Refining a minibinder against the mosquito protein AGAP008481-PA

The binder covers a largely helical surface of AGAP008481-PA, where a patch of leucine and isoleucine side chains lies beside two histidines, a methionine and several positively charged residues. The binder is a helical miniprotein of 67 residues. All structures and changes in binding described here come from computation, not measurement.

Target sequence: MNNFTGFSDLCIPATRTEDLKPIIQEAIELGYSNVAIEQVVDVTKSAVNNQDVVPKPFCLKELKAAFGGQIRLLNRLTVVFGDATVSLLLNRSNNIRCYNLIAALPISDTSYQYACQTMTCDIITYNQASIHLRTTRNFYYLAVDRNIAFEIKYSPAIVTPADRKQTITRAHRYHMTGKSRNVIISSGATNPFQLRSPYDIANLGLIFGLTEEKSKEAIRGVPNRTLLSAEGRRLGKAGVVIARREPNRDDSDDYSDSELEEDISDDENGDAEHEKDVNMDDHDETDEDVDADAETKRPPKKMAKH

Starting binder sequence: MDMAELYEEVMDFIEENGDEELFELLQDFMIDAFEAWLNIGSPEAFDRIVDYWEERLYRRMEERRRR

The two are predicted to dock like this:
């Protein structure tokens, strides 16, 4: 099992390889160690009959040939969905097993709750149409207990003032709802000029309502734990011992998709529920503090902090 | 007062009182801070923005407490 370290950017939208190369080169120069290339599927509009609705992952072969010793390149699937039938589609998908990360993109408050509570995913994210969606504190903490990260994508905020306001508001809702626990900050970059260094993002996190520690963790500790949890999910499904393959740790995909592909043939269980045991979060689990009755305001108001 | 402490105090007040107008004011503050981060990036410009907004936010909180 890999141990993920360094700074991470888990959302770089897929495009032509020649357009990705400058973005990956900039990420390397800025000091990122892990990046995930995002493919999106919208299952609310898919009418694919007998075919796997999940696309094959972006082929990383050329990028790994160019950059493979300098940065870890990963595949991410983002799934736009509106109801619980998404799990049926994903459970029968062979292609989904080729992705390192699964991000949920719910399009309604109800599907947002489903992502938090039940859907097998590693990240909850949004698009421009869904950025306004909300969940409750209880569902937010269910997602936290399942090691699910809540994503903020900053490149839209760089590009337009309207997206800037929407992004800041979304981030502050994470604070209001769940004290910004398990937040990650990703770029969403479509060109290299939209990337910012990890140190710049640490300051940006304060604008997004994170504490200084959570800002640093949003590009390092939280995304890396998310990557580790996602890898454990895949390996548990496959039941394959992979400790012996490490002479080449880079998972070049021309490696025939192979060693991780064995997981693919293995529909044996959606062991989604095995991720629920995240009681390791030792932070103020003293629930008293949290039974705010949010309907009113709650709180431990406290300016007693310095 | 640093920005994170100010943010948390104001957000706690918003949460306790359900004050949507103060929430919008907080968003305006963060938009200003973002623009400084994007365009200037100097610590002094950032500190001036925080000082400016600190007074406005406290004044608004004080007005709400009197009701």
């Amino acid at each position: 099992m890999n141990n993920f370290t360094g700074f991470s950017d888990l959302c770089i939208p897929a495009t032509r390889t020649e357009d990705l190369k400058p973005i990956i080169q900039e990420a390397i120069e800025l000091g990122y160690s892990n990046v995930a290339i995002e493919q999106v599927v919208d299952v609310t509009k898919s009418a694919v009959n007998n075919q796997d609705v999940v696309p094959k992952p972006f082929c990383l072969k050329e990028l790994k040939a160019a950059f493979g010793g300098q940065i870890r390149l990963l595949n991410r699937l983002t799934v736009v969905f509106g109801d619980a039938t998404v799990s049926l589609l994903l459970n029968r998908s062979n292609n989904i097993r080729c992705y390192n990360l699964i991000a949920a993109l719910p399009i309604s408050d109800t599907s947002y709750q489903y992502a938090c509570q039940t859907m097998t995913c590693d990240i909850i994210t949004y698009n421009q149409a869904s950025i306004h969606l909300r969940t409750t504190r209880n569902f937010y903490y269910l997602a936290v207990d399942r090691n699910i990260a809540f994503e903020i994508k900053y490149s839209p905020a760089i590009v337009t003032p309207a997206d800037r306001k929407q992004t800041i508001t979304r981030a502050h809702r994470y604070h209001m709802t769940g004290k910004s626990r398990n937040v990650i900050i990703s770029s969403g970059a479509t060109n290299p000029f939209q990337l910012r260094s990890p140190y710049d993002i640490a300051n940006l996190g304060l604008i997004f309502g994170l504490t200084e520690e959570k800002s640093k963790e949003a590009i390092r500790g939280v995304p890396n734990r998310t990557l580790l949890s996602a890898e454990g999910r895949r390996l548990g499904k496959a039941g394959v011992v992979i400790a012996r393959r490490e002479p080449n740790r880079d998972d070049s995909d021309d490696y025939s998709d192979s060693e991780l592909e064995e997981d693919i043939s293995d529909d044996e269980n959606g062991d989604a529920e095995h991720e629920k045991d995240v009681n390791m979060d030792d932070h103020d689990e003293t629930d008293e503090d949290v039974d705010a009755d949010a309907e009113t305001k709650r709180p431990p108001k406290k300016m007693a902090k310095h | 007062m640093d920005m994170a402490e100010l943010y948390e105090e104001v957000m706690d007040f918003i949460e306790e009182n359900g004050d949507e107008e103060l929430f919008e004011l907080l968003q305006d503050f963060m938009i200003d801070a973002f623009e400084a981060w994007l365009n200037i990036g100097s610590p002094e410009a950032f500190d001036r923005i925080v000082d400016y907004w600190e007074e406005r936010l406290y004044r608004r909180m004080e007005e709400r407490r009197r009701r």

At the start, the binder's second helix lays Met30, Phe34, Trp37 and Leu38 across the nonpolar patch, which includes target Ile158, Ile168, Leu204 and Ile207. Its first helix rests Tyr7 and Met11 against target His172 and His175. Each round alters the best design so far, called the baseline, and is compared with it.

In round 1, with E5A, predicted binding holds steady. Binder position 5, in the first helix, has no lasting contact with the target as either glutamate or alanine, so its charge seems dispensable. The binder shifts on the target, but the baseline stays as it is.

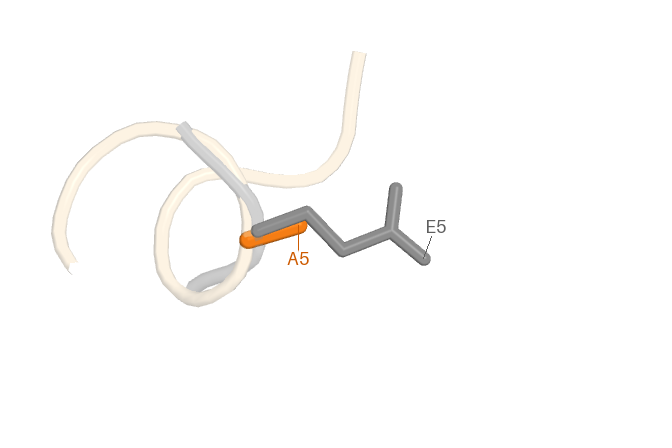
E5A is shown with the old side chain in gray and the new in orange; target residues, blue in close-ups, are too distant to appear here. Dashes in these pictures mark polar contacts in a single prediction; the text counts only contacts that most of the models share.

Round 2 tries E15A, and predicted affinity is similar to the baseline's. Binder Glu15, also in the first helix, only grazes target Met176, and alanine loses that touch. So marginal a contact apparently contributes little in this design, and the change is not kept.

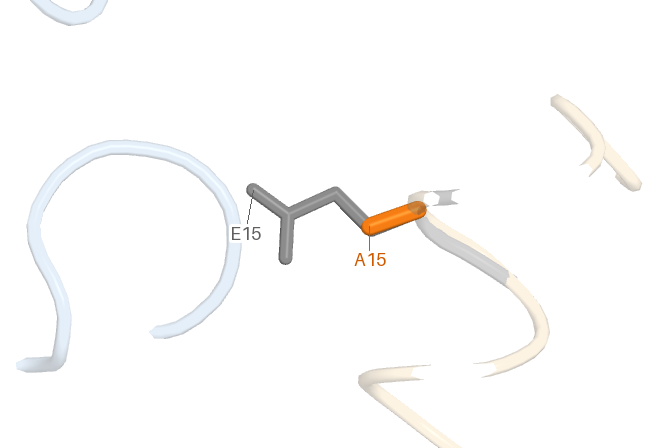
E15A is shown with the old binder overlaid on the new pose and no target residue near enough to draw.

Round 3 assesses E5Q, and the variant is predicted to bind about as strongly as the baseline. Glutamine keeps the length of glutamate without its charge, and it too finds no steady partner on the target. The binder retains Glu5.

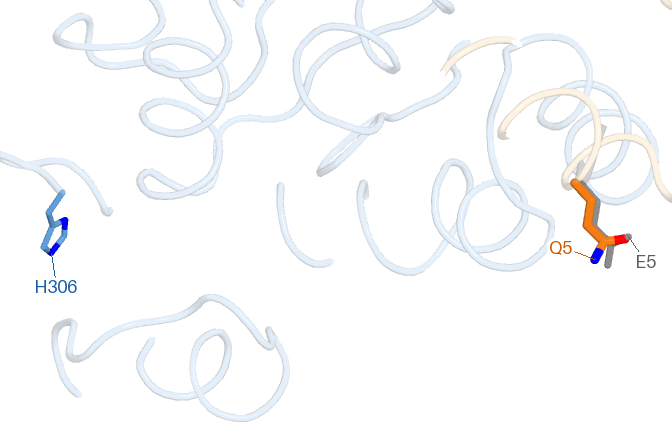
E5Q is shown with target His306.

In round 4, with Y7F and A33E, predicted binding weakens. In the baseline, binder Tyr7 lies against target His172, His175 and Gly209, while Ala33 in the second helix meets target Ile207. The variant cannot be placed reliably, so its contacts are unknown. Losing the tyrosine hydroxyl or putting a charge beside isoleucine could each be costly, and neither change is kept.

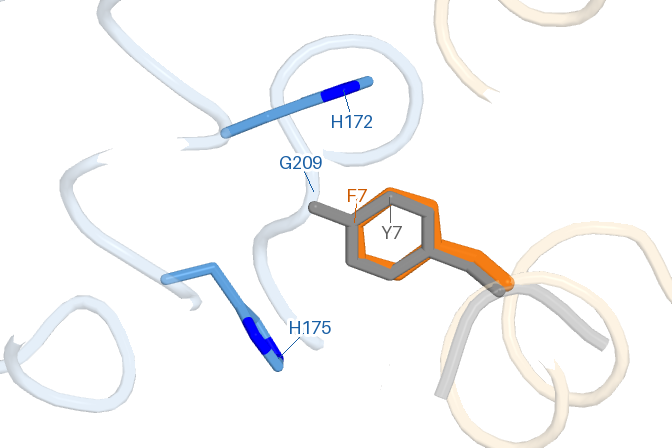
Y7F is shown with target His172, His175 and Gly209.

Round 5 combines E5A and E24I, and computed affinity is similar to the baseline's. Position 5 again has no steady contact. In the second helix, binder Glu24 forms a salt bridge with target Lys165, which isoleucine gives up without gaining another partner. That bridge appears expendable, as exposed charge pairs often are, and the baseline stands.

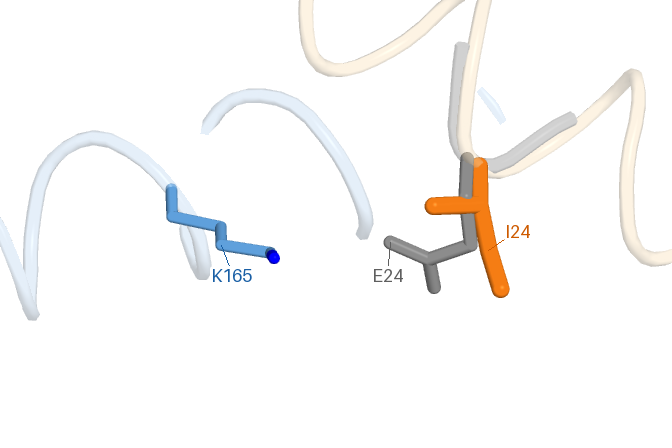
E24I is shown with target Lys165.

Round 6 assesses Q27V, and the variant is predicted to bind far more strongly than the baseline. Binder Gln27, in the second helix, touches and hydrogen bonds to target His172, whereas valine lightly brushes target Lys165, Ile168 and Thr169. The binder resettles: its Tyr7 reaches target Leu206, its Ile14 meets target Met176, and its Glu20 pairs with target Arg134, while some contacts, including the Glu24 bridge, disappear. Since valine itself touches so little, the gain plausibly comes from a smaller side chain allowing a better overall fit. Q27V enters the baseline.

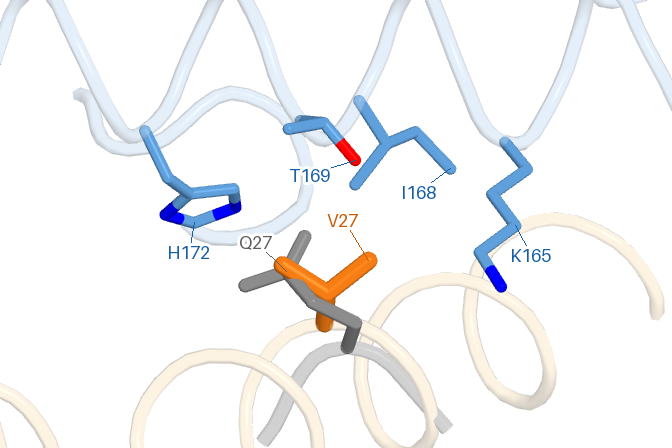
Q27V is shown with target Lys165, Ile168, Thr169 and His172.

In round 7, with Y7W, predicted binding weakens. Binder Tyr7 by now hydrogen bonds to target His172; tryptophan preserves that bond and the surrounding packing, and also reaches target Thr211. However, the binder moves, losing a hydrogen bond from its Glu8 to target His175 and a salt bridge from its Glu15 to target Arg137. The larger ring may cost more elsewhere than it gains locally, and Tyr7 stays.

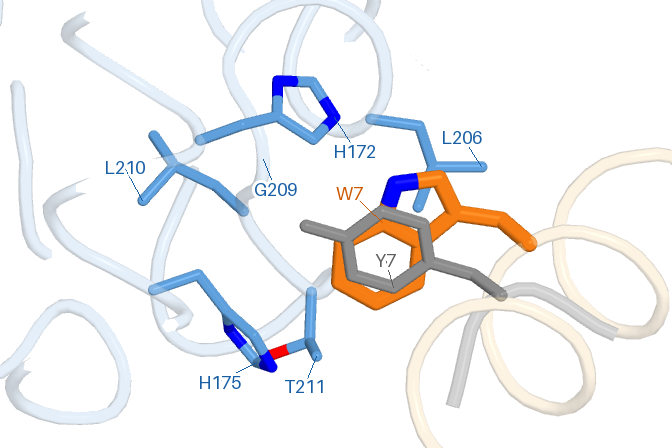
Y7W is shown with target His172, His175, Leu206, Gly209, Leu210 and Thr211.

Round 8 pairs E35D with A45D, and predicted affinity is higher than the baseline's. At binder position 35, in the second helix, the shorter aspartate keeps the salt bridge to target Arg164 but no longer lies against that residue. Position 45, in the third helix, has no steady target contact before or after. Added negative charge may suit this basic surface, but the contacts do not explain the gain, and neither change can be credited alone. Both are carried forward.

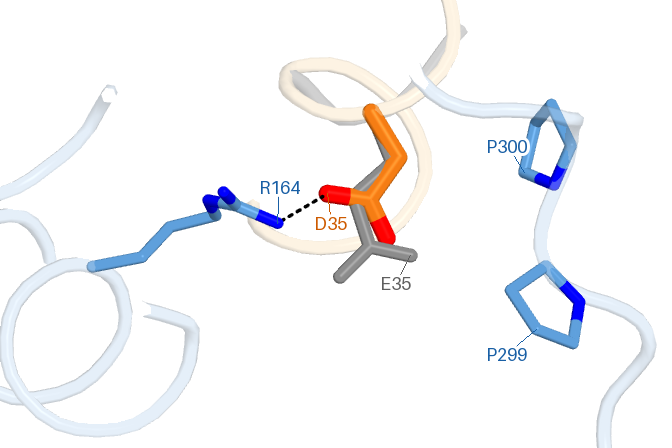
E35D is shown with target Arg164, Pro299 and Pro300, the old binder overlaid on the new pose.

In round 9, with Y7I and L38P, predicted binding weakens sharply. Isoleucine at binder position 7 retains only target Leu206, losing both histidines, and proline at 38 loses leucine's contact with target Ile158. Proline also tends to disrupt helices, and nearby binder Phe34 parts from target Ile168 and Phe208. Either change could be responsible, and both are dropped.

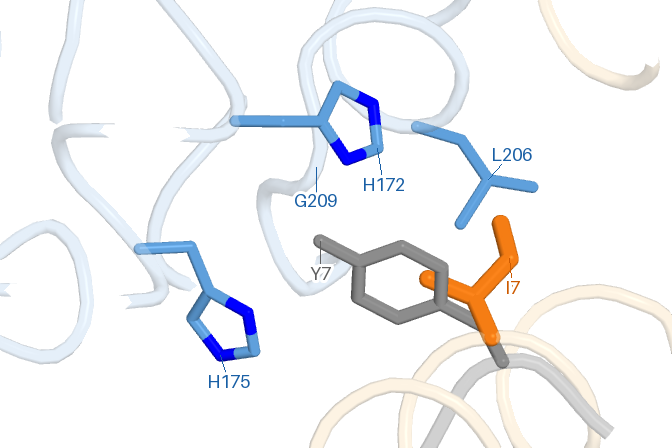
Y7I is shown with target His172, His175, Leu206 and Gly209.

Round 10 tries N39A, and computed affinity is far lower than the baseline's. Binder position 39, at the end of the second helix, has no steady target contact with either side chain, so the contacts do not account for the loss. Asparagine can stabilize the turn out of a helix, which is one possible role here. Asn39 stays.

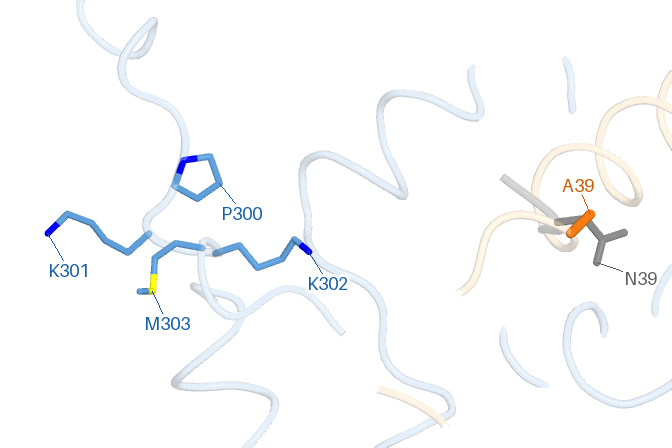
N39A is shown with target Pro300, Lys301, Lys302 and Met303.

Round 11 assesses M11F, and the variant is predicted to bind more strongly than the baseline. Like the methionine it replaces in the first helix, phenylalanine rests against target His175 and Met176. The pose adjusts, and binder Tyr7 gains a hydrogen bond to target His175. A rigid, flat ring may fit this site better than a flexible chain while helping to position the tyrosine. M11F joins the baseline.

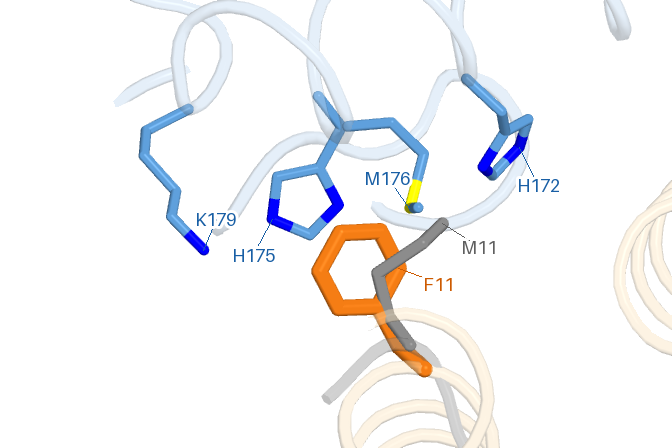
M11F is shown with target His172, His175, Met176 and Lys179.

In round 12, with I40G, predicted binding holds steady. Binder position 40 sits in a loop and makes no lasting target contact in either form, which may be why its side chain can go. The change is not adopted.

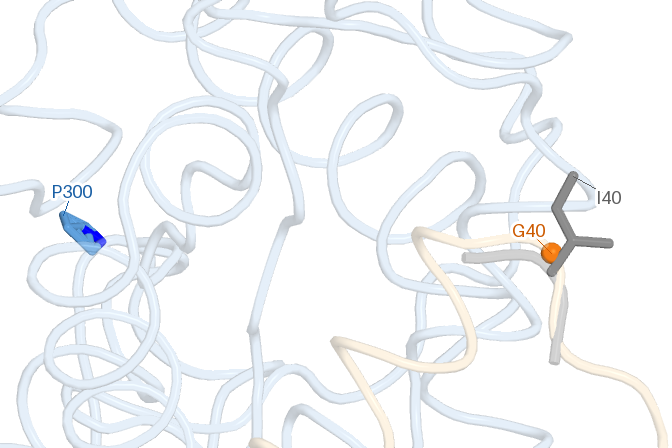
I40G is shown with target Pro300.

Round 13 combines M3L and N39A, and predicted affinity is far lower than the baseline's. In the first helix, leucine sits against target Leu206, which binder Met3 only skims, while position 39 still lacks a steady partner. Binder Tyr7 trades its hydrogen bonds with the two histidines for bonds to the backbone of target Leu206 and Ile207. Round 10 makes N39A the likelier cause, leaving the effect of M3L uncertain. Neither is kept.

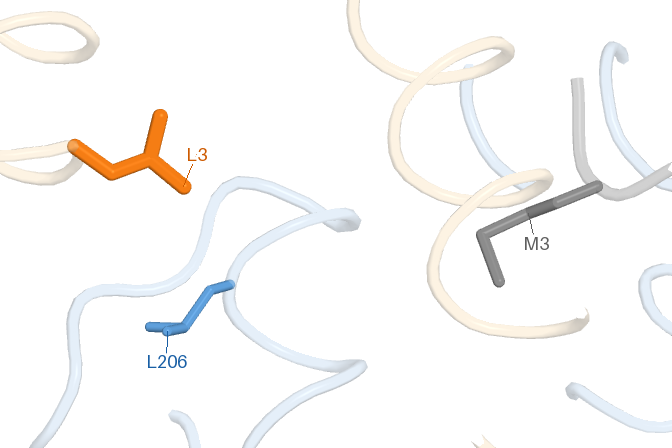
M3L is shown with target Leu206, the old binder overlaid on the new pose.

Round 14 assesses V10A with N39A, and the variant is predicted to bind far less strongly than the baseline. Neither binder Val10, in the first helix, nor Asn39 steadily touches the target beforehand, and the variant yields no dependable placement to inspect. N39A is again a suspect, though trimming valine might also loosen the binder's fold. The baseline is unchanged.

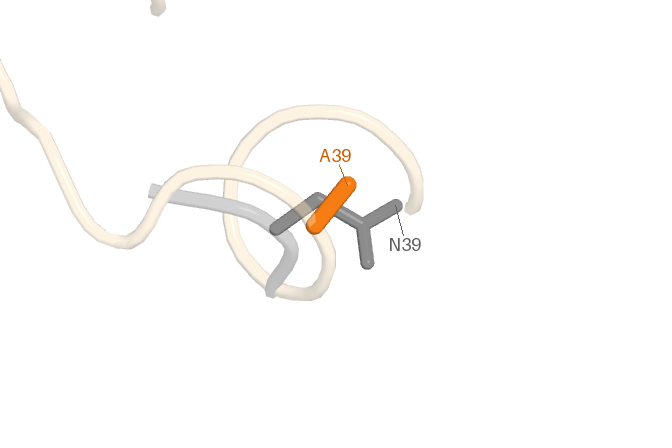
N39A is shown in the variant that also carries V10A, with no target residue near enough to draw.

In round 15, with M30A and I40G, predicted binding holds steady. Binder Met30 spans target His172 and Ile207, whereas alanine meets target Ile168; position 40 still has no steady contact. As the pose moves, binder Tyr7 leaves target His175 and gains contacts with target Ile207, so gains may offset losses. Neither change is carried forward.

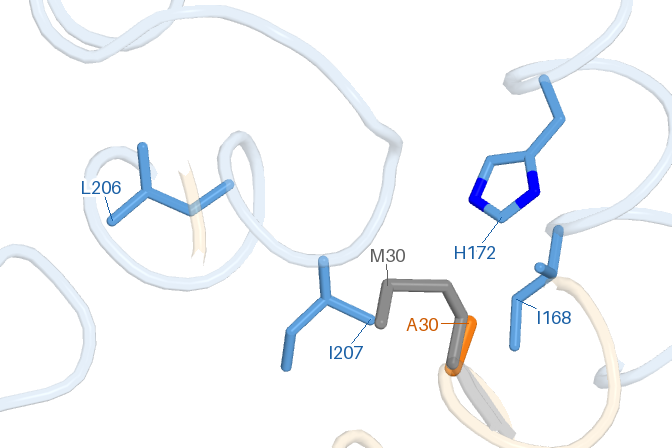
M30A is shown with target Ile168, His172, Leu206 and Ile207.

Round 16 tries N39A alone on the baseline that now carries Phe11, and predicted affinity is far lower. Position 39 has no steady target contact either way, although the binder shifts and its Ile31 loses target Ile168. That hardly explains so large a drop, but it shows that N39A could suffice for the losses in rounds 13 and 14. Asn39 is retained.

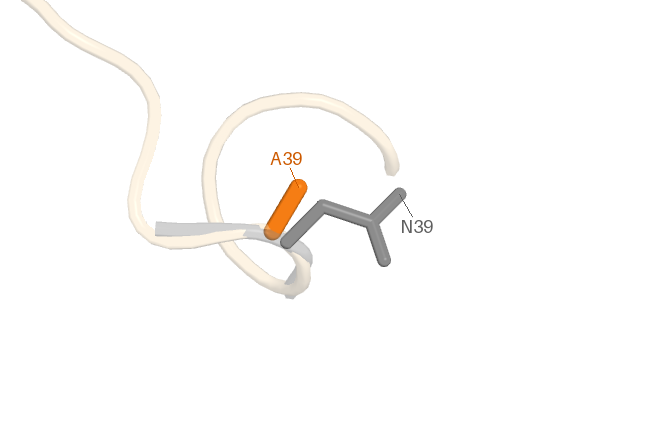
N39A is shown with the old binder overlaid on the new pose and no target residue within drawing range.

The best design overall is the one from round 11, carrying M11F, Q27V, E35D and A45D. It is predicted to bind far more strongly than the starting design, and its interface is modelled with confidence.

Final binder sequence: MDMAELYEEVFDFIEENGDEELFELLVDFMIDAFDAWLNIGSPEDFDRIVDYWEERLYRRMEERRRR

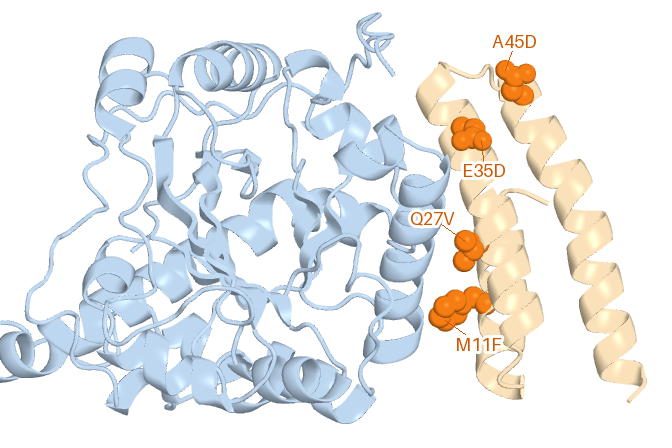
The whole final complex is shown with the target in pale blue, the binder in pale orange and the side chains that differ from the start as orange spheres.

The predictions favor a binder with a nonpolar center and acidic edges. Binder Phe34, Trp37 and Leu38 cover the patch around target Ile158, Leu204 and Ile207, though none is varied alone. Around target His172, His175 and Met176, the favored binder residues are tyrosine at 7, which both packs and hydrogen bonds, and phenylalanine at 11, with Ile14 and Phe23 alongside. At 27, a compact, nonpolar valine gives the largest predicted gain. At the edges, binder Glu15 pairs with target Arg137 and Lys179, binder Glu20 with target Arg134 and Arg173, and binder Asp35, favored together with Asp45, with target Arg164.

Changes tried at binder positions 5, 24, 30 and 40 make little predicted difference. The predictions argue against tryptophan at 7 and, less directly because they come in pairs, against phenylalanine or isoleucine at 7, glutamate at 33 and proline at 38. Most consistently, they favor keeping asparagine over alanine at 39, even though it has no steady contact with the target.